Nanobody design against a PepSY-like domain-containing protein

The target is a PepSY-like domain-containing protein from Alistipes.

Target sequence: MKKLLFWLLALVSAAAMQACDDHDDDRHLLPHQLPQAVTEFIAQQYPGSRIIGGERERNPLYVLEVDIVDGTALREVRFDAADRWVQTKTEILLSEVPPVVLDALRASQYGTWRIDEVDHYASPAREWYRFELDDPVSGREAEVDMLPDGTLI

Starting nanobody, numbered sequentially along the chain: EVQLVESGGGLVQPGGSLTLSCAASGFTVSTYIMAWYRQAPGKKRELVAGINVGGFTTYMDSVKGRFTISRDNAKNSVYLQMNSLRAEDTAVYYCARADLSLGSGPYDVLSWGQGTLVTVSS

Backbone model:
Amino acid sequence: MKKLLFWLLALVSAAAMQACDDHDDDRHLLPHQLPQAVTEFIAQQYPGSRIIGGERERNPLYVLEVDIVDGTALREVRFDAADRWVQTKTEILLSEVPPVVLDALRASQYGTWRIDEVDHYASPAREWYRFELDDPVSGREAEVDMLPDGTLI
Amino acid sequence: EVQLVESGGGLVQPGGSLTLSCAASGFTVSTYIMAWYRQAPGKKRELVAGINVGGFTTYMDSVKGRFTISRDNAKNSVYLQMNSLRAEDTAVYYCARADLSLGSGPYDVLSWGQGTLVTVSS
Repeated sequence: MKKLLFWLLALVSAAAMQACDDHDDDRHLLPHQLPQAVTEFIAQQYPGSRIIGGERERNPLYVLEVDIVDGTALREVRFDAADRWVQTKTEILLSEVPPVVLDALRASQYGTWRIDEVDHYASPAREWYRFELDDPVSGREAEVDMLPDGTLI
Repeated sequence: EVQLVESGGGLVQPGGSLTLSCAASGFTVSTYIMAWYRQAPGKKRELVAGINVGGFTTYMDSVKGRFTISRDNAKNSVYLQMNSLRAEDTAVYYCARADLSLGSGPYDVLSWGQGTLVTVSS
């Protein structure tokens, strides 16, 4: 949701700027500026999805993040310096989390905390769920990763 | 039918103690977040204490060290031990059955009790 709101605001700003290409954000990439291997992977893996745009990143795992709309899902598809797929992050609803994962979270030390965001991650090796949490009393924050079987990582 | 029945409220002097009880029926207390909320006149209802499925507890800052939430699974009941009571603890106290919440409030409250009045005055 935060990324979708950003892209909606960027589209309004781009319309106001008209002739500007990418001078305002050197790390921002329009869909036609993406490497062919990247767009081909997305078309194959997420058929019917729409590429919104991409950003160059400085990160140990990936250097390119591509935002797509896939039906109702907003996905961040991430690639390394060789244009190979690293992982896909999708912001999801609690109803989309496997019950065994939620049950384990409810029973954990974080089961008294507020969930700020829950994301599904997929990679070539595995998938997992990430919860961004805060303690409503202390304001302390945590990220908790969980496997689909409910194991905390 | 889910029911939450609070008891144990009353009039107490500052520095005194009360134990609130919440008897639950229609569900198992150990499978939900159970919580105590309170609402003082003219104020919003606020989380006082919570206990989760795994027995982990949380407390608002102003009651830490004075209040203790506990759960008795055999009696399907939740308790709030309130010690060193202060005038600002005067409120209607509500038992709540809750779950995790995404993006809003500390919890998603599924059921409320009727409330029990605690008055702390000299």

All structures and binding effects here are computed predictions, not measurements.

Round 1 swaps the binder's glycine 54 to asparagine, in CDR2, and predicted affinity is lower. Gly54 only grazes target Arg106 and Ala107, and the variant cannot be placed on the target reliably. There may be little room for a side chain here, or the loop may need glycine's flexibility. The starting nanobody remains the parent sequence.

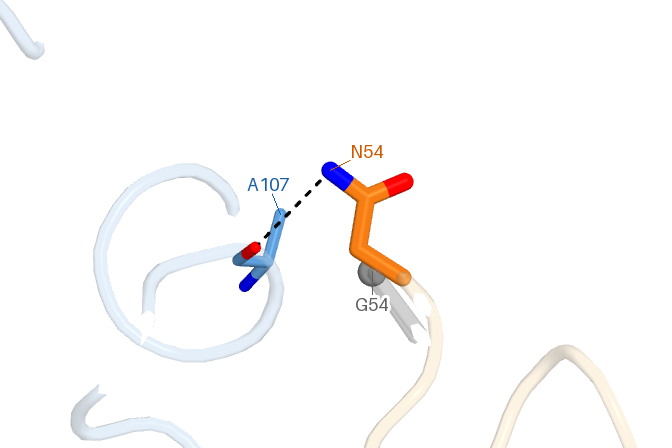
Glycine 54 to asparagine near target Ala107, with the old residue in gray, the new side chain in orange and the target in blue. In every panel, a dashed line is a polar contact in that particular model; the discussion ignores those that don't recur across predictions.

Round 2 changes aspartate 99 to tyrosine in CDR3, which makes predicted affinity much lower. Binder Asp99 forms a salt bridge with target Arg106, whereas the tyrosine variant has no dependable binding mode. A bulky, neutral ring cannot supply the same charge pairing, which probably accounts for the loss. The swap is dropped.

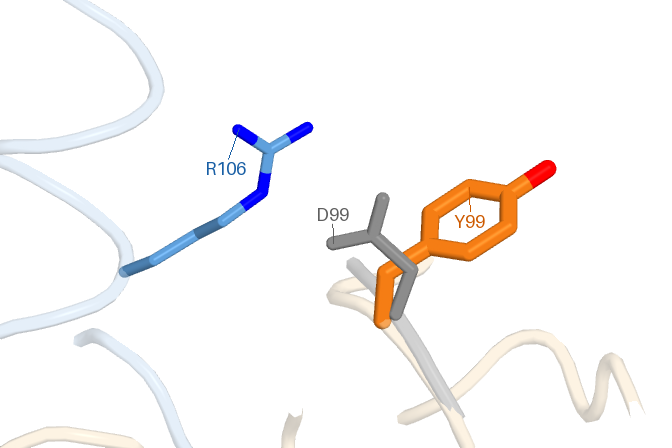
Aspartate 99 to tyrosine, overlaid on the parent's pose, with target Arg106.

Round 3 combines glycine 54 to leucine in CDR2 with leucine 100 to glutamate in CDR3. Predicted affinity is far lower. While Gly54 makes only faint contact, binder Leu100 nestles against target Leu105, Arg106, Gly111 and Ile115. The variant's placement is uncertain. Burying a charge in that largely nonpolar patch is likely costly, but either swap could be responsible, and neither is kept.

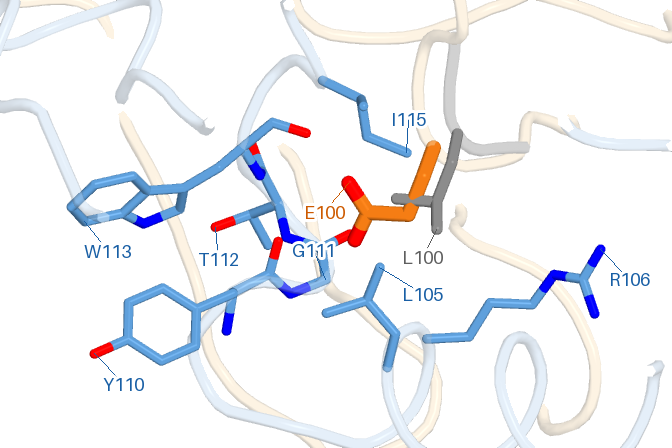
Leucine 100 to glutamate, overlaid on the parent's pose, among target residues including Leu105, Arg106, Gly111 and Ile115.

In round 4, leucine 100 to isoleucine gives a lower predicted affinity. No trustworthy complex emerges to show whether contact with target Leu105 and Ile115 survives. Isoleucine matches leucine in size and is also hydrophobic, but it branches closer to the backbone, so this patch appears sensitive to shape. The parent sequence keeps Leu100.

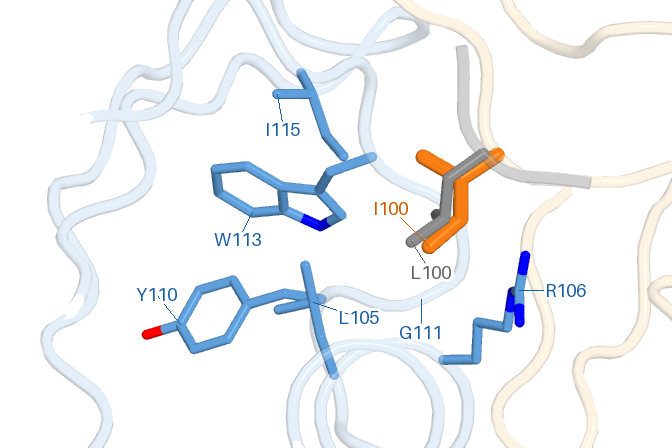
Leucine 100 to isoleucine, with target Leu105, Arg106, Tyr110, Gly111, Trp113 and Ile115.

Round 5 takes threonine 58 to glutamine in CDR2, and predicted affinity comes out much lower. Binder Thr58 rests against target Thr112, while the glutamine's contacts cannot be assigned with confidence. A short, branched side chain may fit this spot in a way that a longer, more flexible one cannot. Threonine stays.

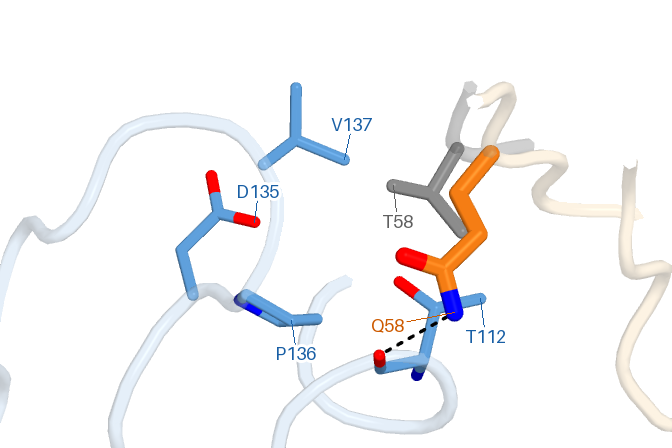
Threonine 58 to glutamine, with target Thr112, Asp135, Pro136 and Val137.

Round 6 swaps serine 104 to glutamine in CDR3, leaving predicted affinity about the same. Binder Ser104 has no consistent contact with the target, and glutamine just brushes target Arg114. Nearby, binder Leu102 loses its contact with target Val118. These small shifts seem to have little net effect, and the parent sequence is unchanged.

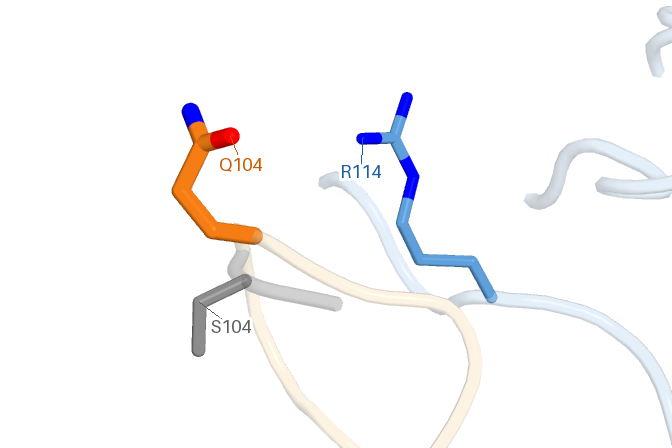
Serine 104 to glutamine, with target Arg114.

Round 7 swaps serine 104 to aspartate, and predicted affinity is higher. As with glutamine, the new side chain hardly reaches target Arg114, and binder Leu102 loses target Val118, so the contacts do not explain the difference. One plausible reason is that aspartate's negative charge attracts the arginine at a distance, as neutral serine and glutamine would not. Asp104 joins the parent sequence.

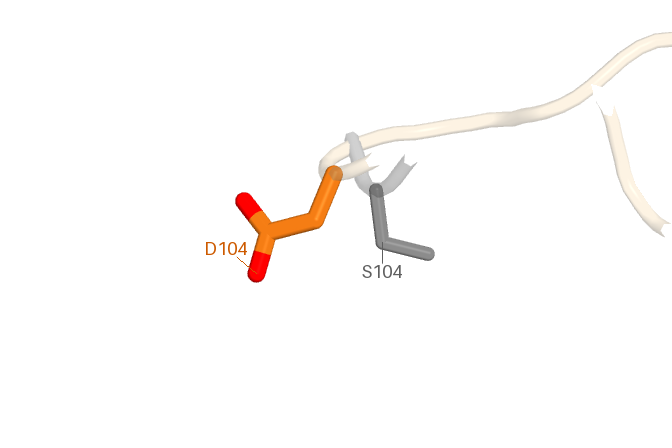
Serine 104 to aspartate, with no target residue near enough to be drawn.

Round 8 pairs leucine 100 to tryptophan with leucine 102 to arginine, both in CDR3, for a much lower predicted affinity. In the parent, both leucines touch target Ile115, and Leu102 also lies against target Leu94 and Glu117. The variant has no well-defined position on the target. Tryptophan may be too large, or arginine too polar despite the nearby glutamate, but the effects cannot be separated. Both swaps are discarded.

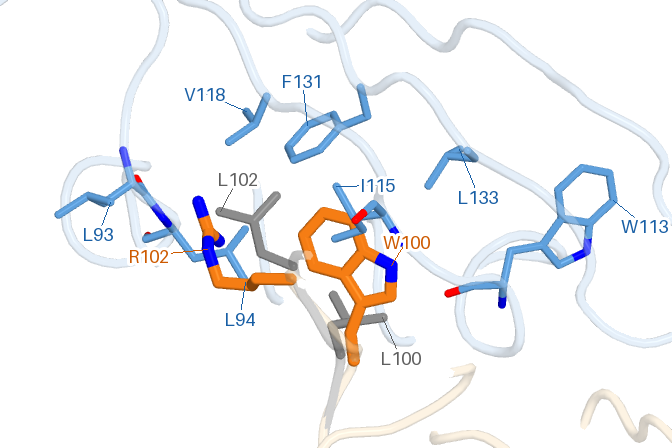
Leucine 100 to tryptophan and leucine 102 to arginine, overlaid on the parent's pose, with target residues including Leu94, Trp113, Ile115 and Val118.

Round 9 changes glycine 103 to aspartate and proline 106 to phenylalanine in CDR3. Predicted affinity is far lower than the parent's. The backbone of binder Gly103 hydrogen bonds to that of target Ile115, and binder Pro106 skims target Trp113, Arg114 and Pro136. The new complex is too uncertain to read. Glycine permits unusual backbone angles and proline restricts them, so either swap could reshape the loop. Neither is carried forward.

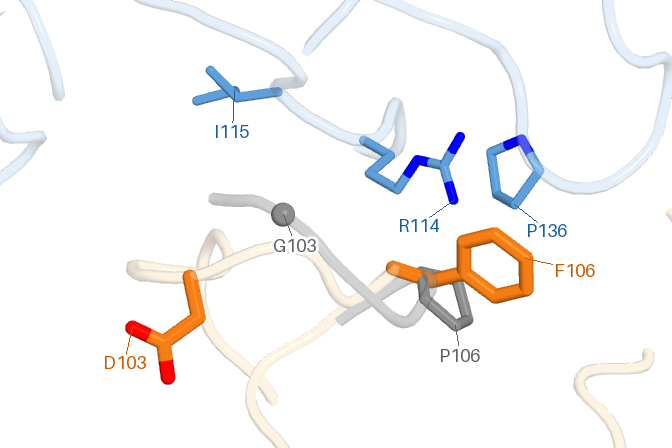
Glycine 103 to aspartate and proline 106 to phenylalanine, with target Arg114, Ile115 and Pro136.

In round 10, the swaps are glycine 103 to threonine and proline 106 to glutamate, and predicted affinity is again much lower. With no reliable placement, the fate of the backbone bond to target Ile115 is unknown. A similar loss with quite different side chains suggests that the loop depends on its glycine, its proline or both. The parent sequence retains them.

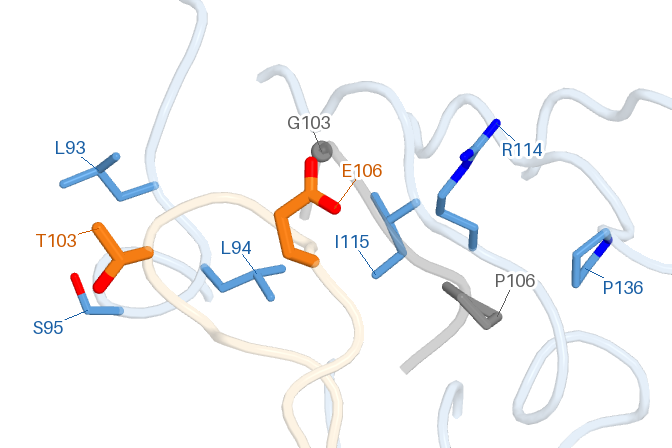
Glycine 103 to threonine and proline 106 to glutamate, overlaid on the parent's pose, with target residues including Leu94, Arg114, Ile115 and Pro136.

Round 11 changes isoleucine 33 to leucine in CDR1 and yields a higher predicted affinity. Binder Ile33 lightly touches target Gly111, and leucine extends that faint contact to target Thr112. Moving the branch point outward may let the side chain sit better against this target loop, though such light contact is only a partial explanation. Leu33 enters the parent sequence alongside Asp104.

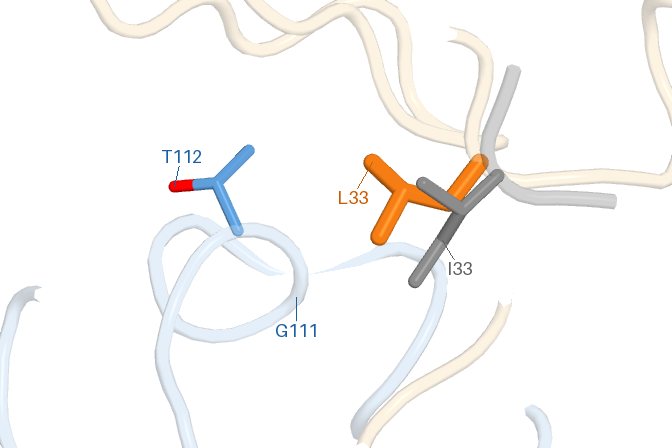
Isoleucine 33 to leucine, with target Gly111 and Thr112.

Round 12 combines glycine 54 to leucine in CDR2 with tyrosine 107 to leucine in CDR3. The result is a much lower predicted affinity. Binder Tyr107 leans on target Thr112 and hydrogen bonds to its backbone, and how the variant would sit is unclear. A leucine side chain cannot make that bond, but every variant lacking binder Gly54 also fares worse, so the loss cannot be pinned on the tyrosine. Both swaps are dropped.

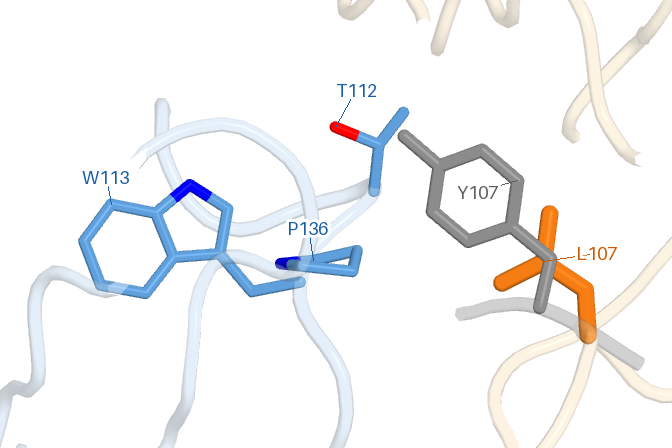
Tyrosine 107 to leucine, with target Thr112, Trp113 and Pro136.

Round 13 swaps valine 53 to aspartate in CDR2 and proline 106 to isoleucine in CDR3, and predicted affinity ends up far lower. The new residues keep the old neighbors: target Arg106 and Ala107 for binder position 53, and target Pro136 for binder position 106. Binder Asn52 loses its contact with target Gly111, which hardly explains so large a drop. Partly burying the aspartate or losing proline's stiffness may contribute. The parent sequence stands.

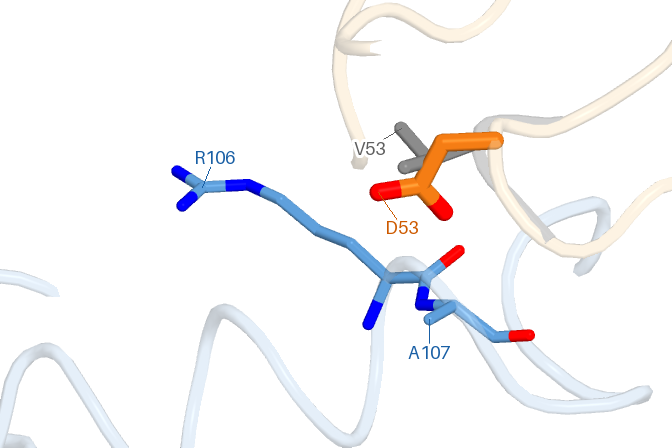
Valine 53 to aspartate, with target Arg106 and Ala107.

With asparagine 52 to phenylalanine in CDR2, round 14 gives a much lower predicted affinity. Binder Asn52 hydrogen bonds to the backbone of target Arg106 and Ser108 and sits against target Gly111 and Thr112. The variant finds no convincing fit, probably because the ring is too bulky for a spot so close to the target's backbone. The swap is not kept.

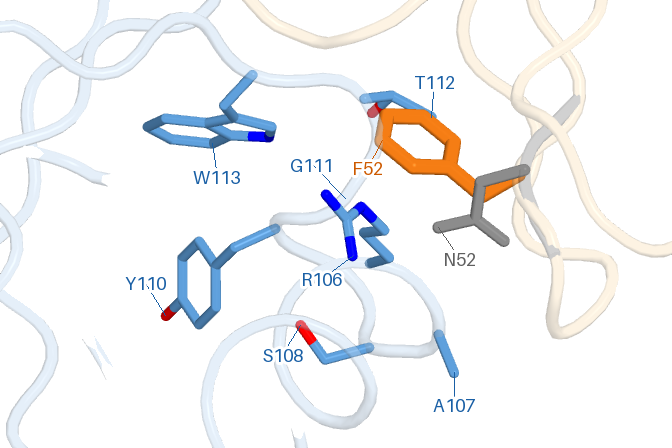
Asparagine 52 to phenylalanine, overlaid on the parent's pose, with target residues including Arg106, Ser108, Gly111 and Thr112.

Round 15 pairs asparagine 52 to serine in CDR2 with serine 101 to threonine in CDR3, and predicted affinity is higher. Binder Ser52 still touches target Gly111 but gives up asparagine's hydrogen bonds and its contact with target Thr112. Binder Thr101 preserves the backbone pairing with target Ile115 and adds contact with target Arg114. Elsewhere, binder Thr58 gains target Val137, while binder Val53 loses target Ala107. The new packing may outweigh the lost bonds, though neither swap can be credited alone. Both are kept.

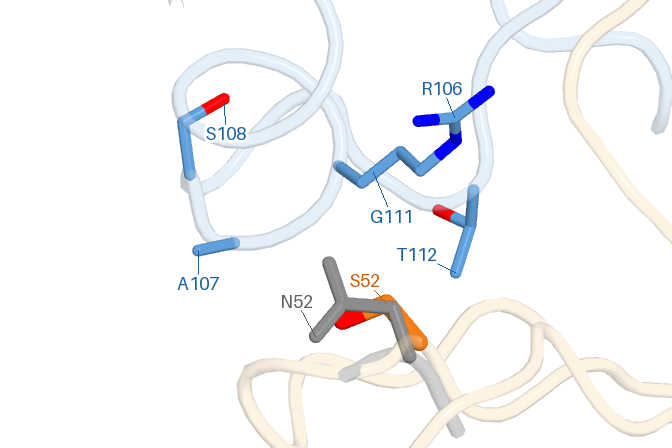
Asparagine 52 to serine, with target Arg106, Ala107, Ser108, Gly111 and Thr112.

The best design overall carries Leu33, Ser52, Thr101 and Asp104. Its predicted affinity is much higher than the starting nanobody's, and its interface is modelled with confidence.

Final sequence: EVQLVESGGGLVQPGGSLTLSCAASGFTVSTYLMAWYRQAPGKKRELVAGISVGGFTTYMDSVKGRFTISRDNAKNSVYLQMNSLRAEDTAVYYCARADLTLGDGPYDVLSWGQGTLVTVSS

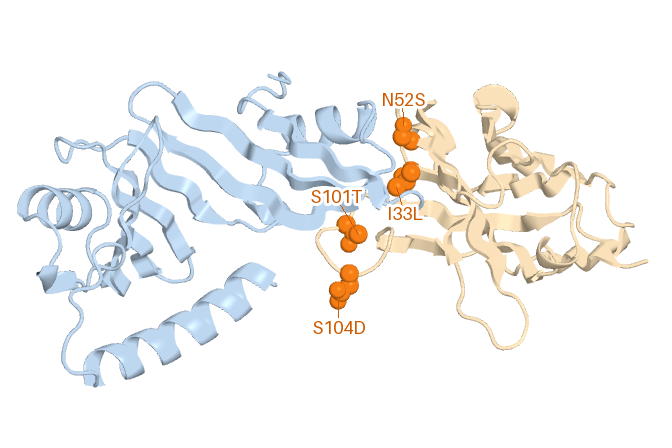
The whole final complex, with the target in pale blue, the binder in pale orange and the side chains that differ from the start as orange spheres.

The predictions favor a binder whose CDR3 runs along the target strand around Ile115, with backbone hydrogen bonds from binder positions 101 and 103. Around that pairing, they favor aspartate at 99 for the salt bridge to target Arg106, and leucine at 100, where even isoleucine falls short. Aspartate is also preferred at 104, near target Arg114. Binder Leu102 covers a patch that includes target Leu94 and Val118, binder Pro106 meets target Pro136, and binder Tyr107 bonds to the backbone of target Thr112. These residues and Gly103 look worth preserving, although each is changed only alongside another swap.

In CDR2, the predictions favor compact residues: glycine at 54, threonine at 58, probably valine at 53, and serine at 52 when paired with threonine at 101. Leucine is preferred to isoleucine at 33 in CDR1. In the final model, binder Thr58 also hydrogen bonds to target Asp135. Binder Phe56 lies against target Ser108 and Gln109, and framework Leu47 and Met60 reach target Val137, though the preferences at those three positions are untested. The changes to avoid are bulk at binder position 52, a longer side chain at 58, loss of the charge at 99 and, with less certainty, charged or oversized replacements for the CDR3 leucines or removal of that loop's Gly103 and Pro106.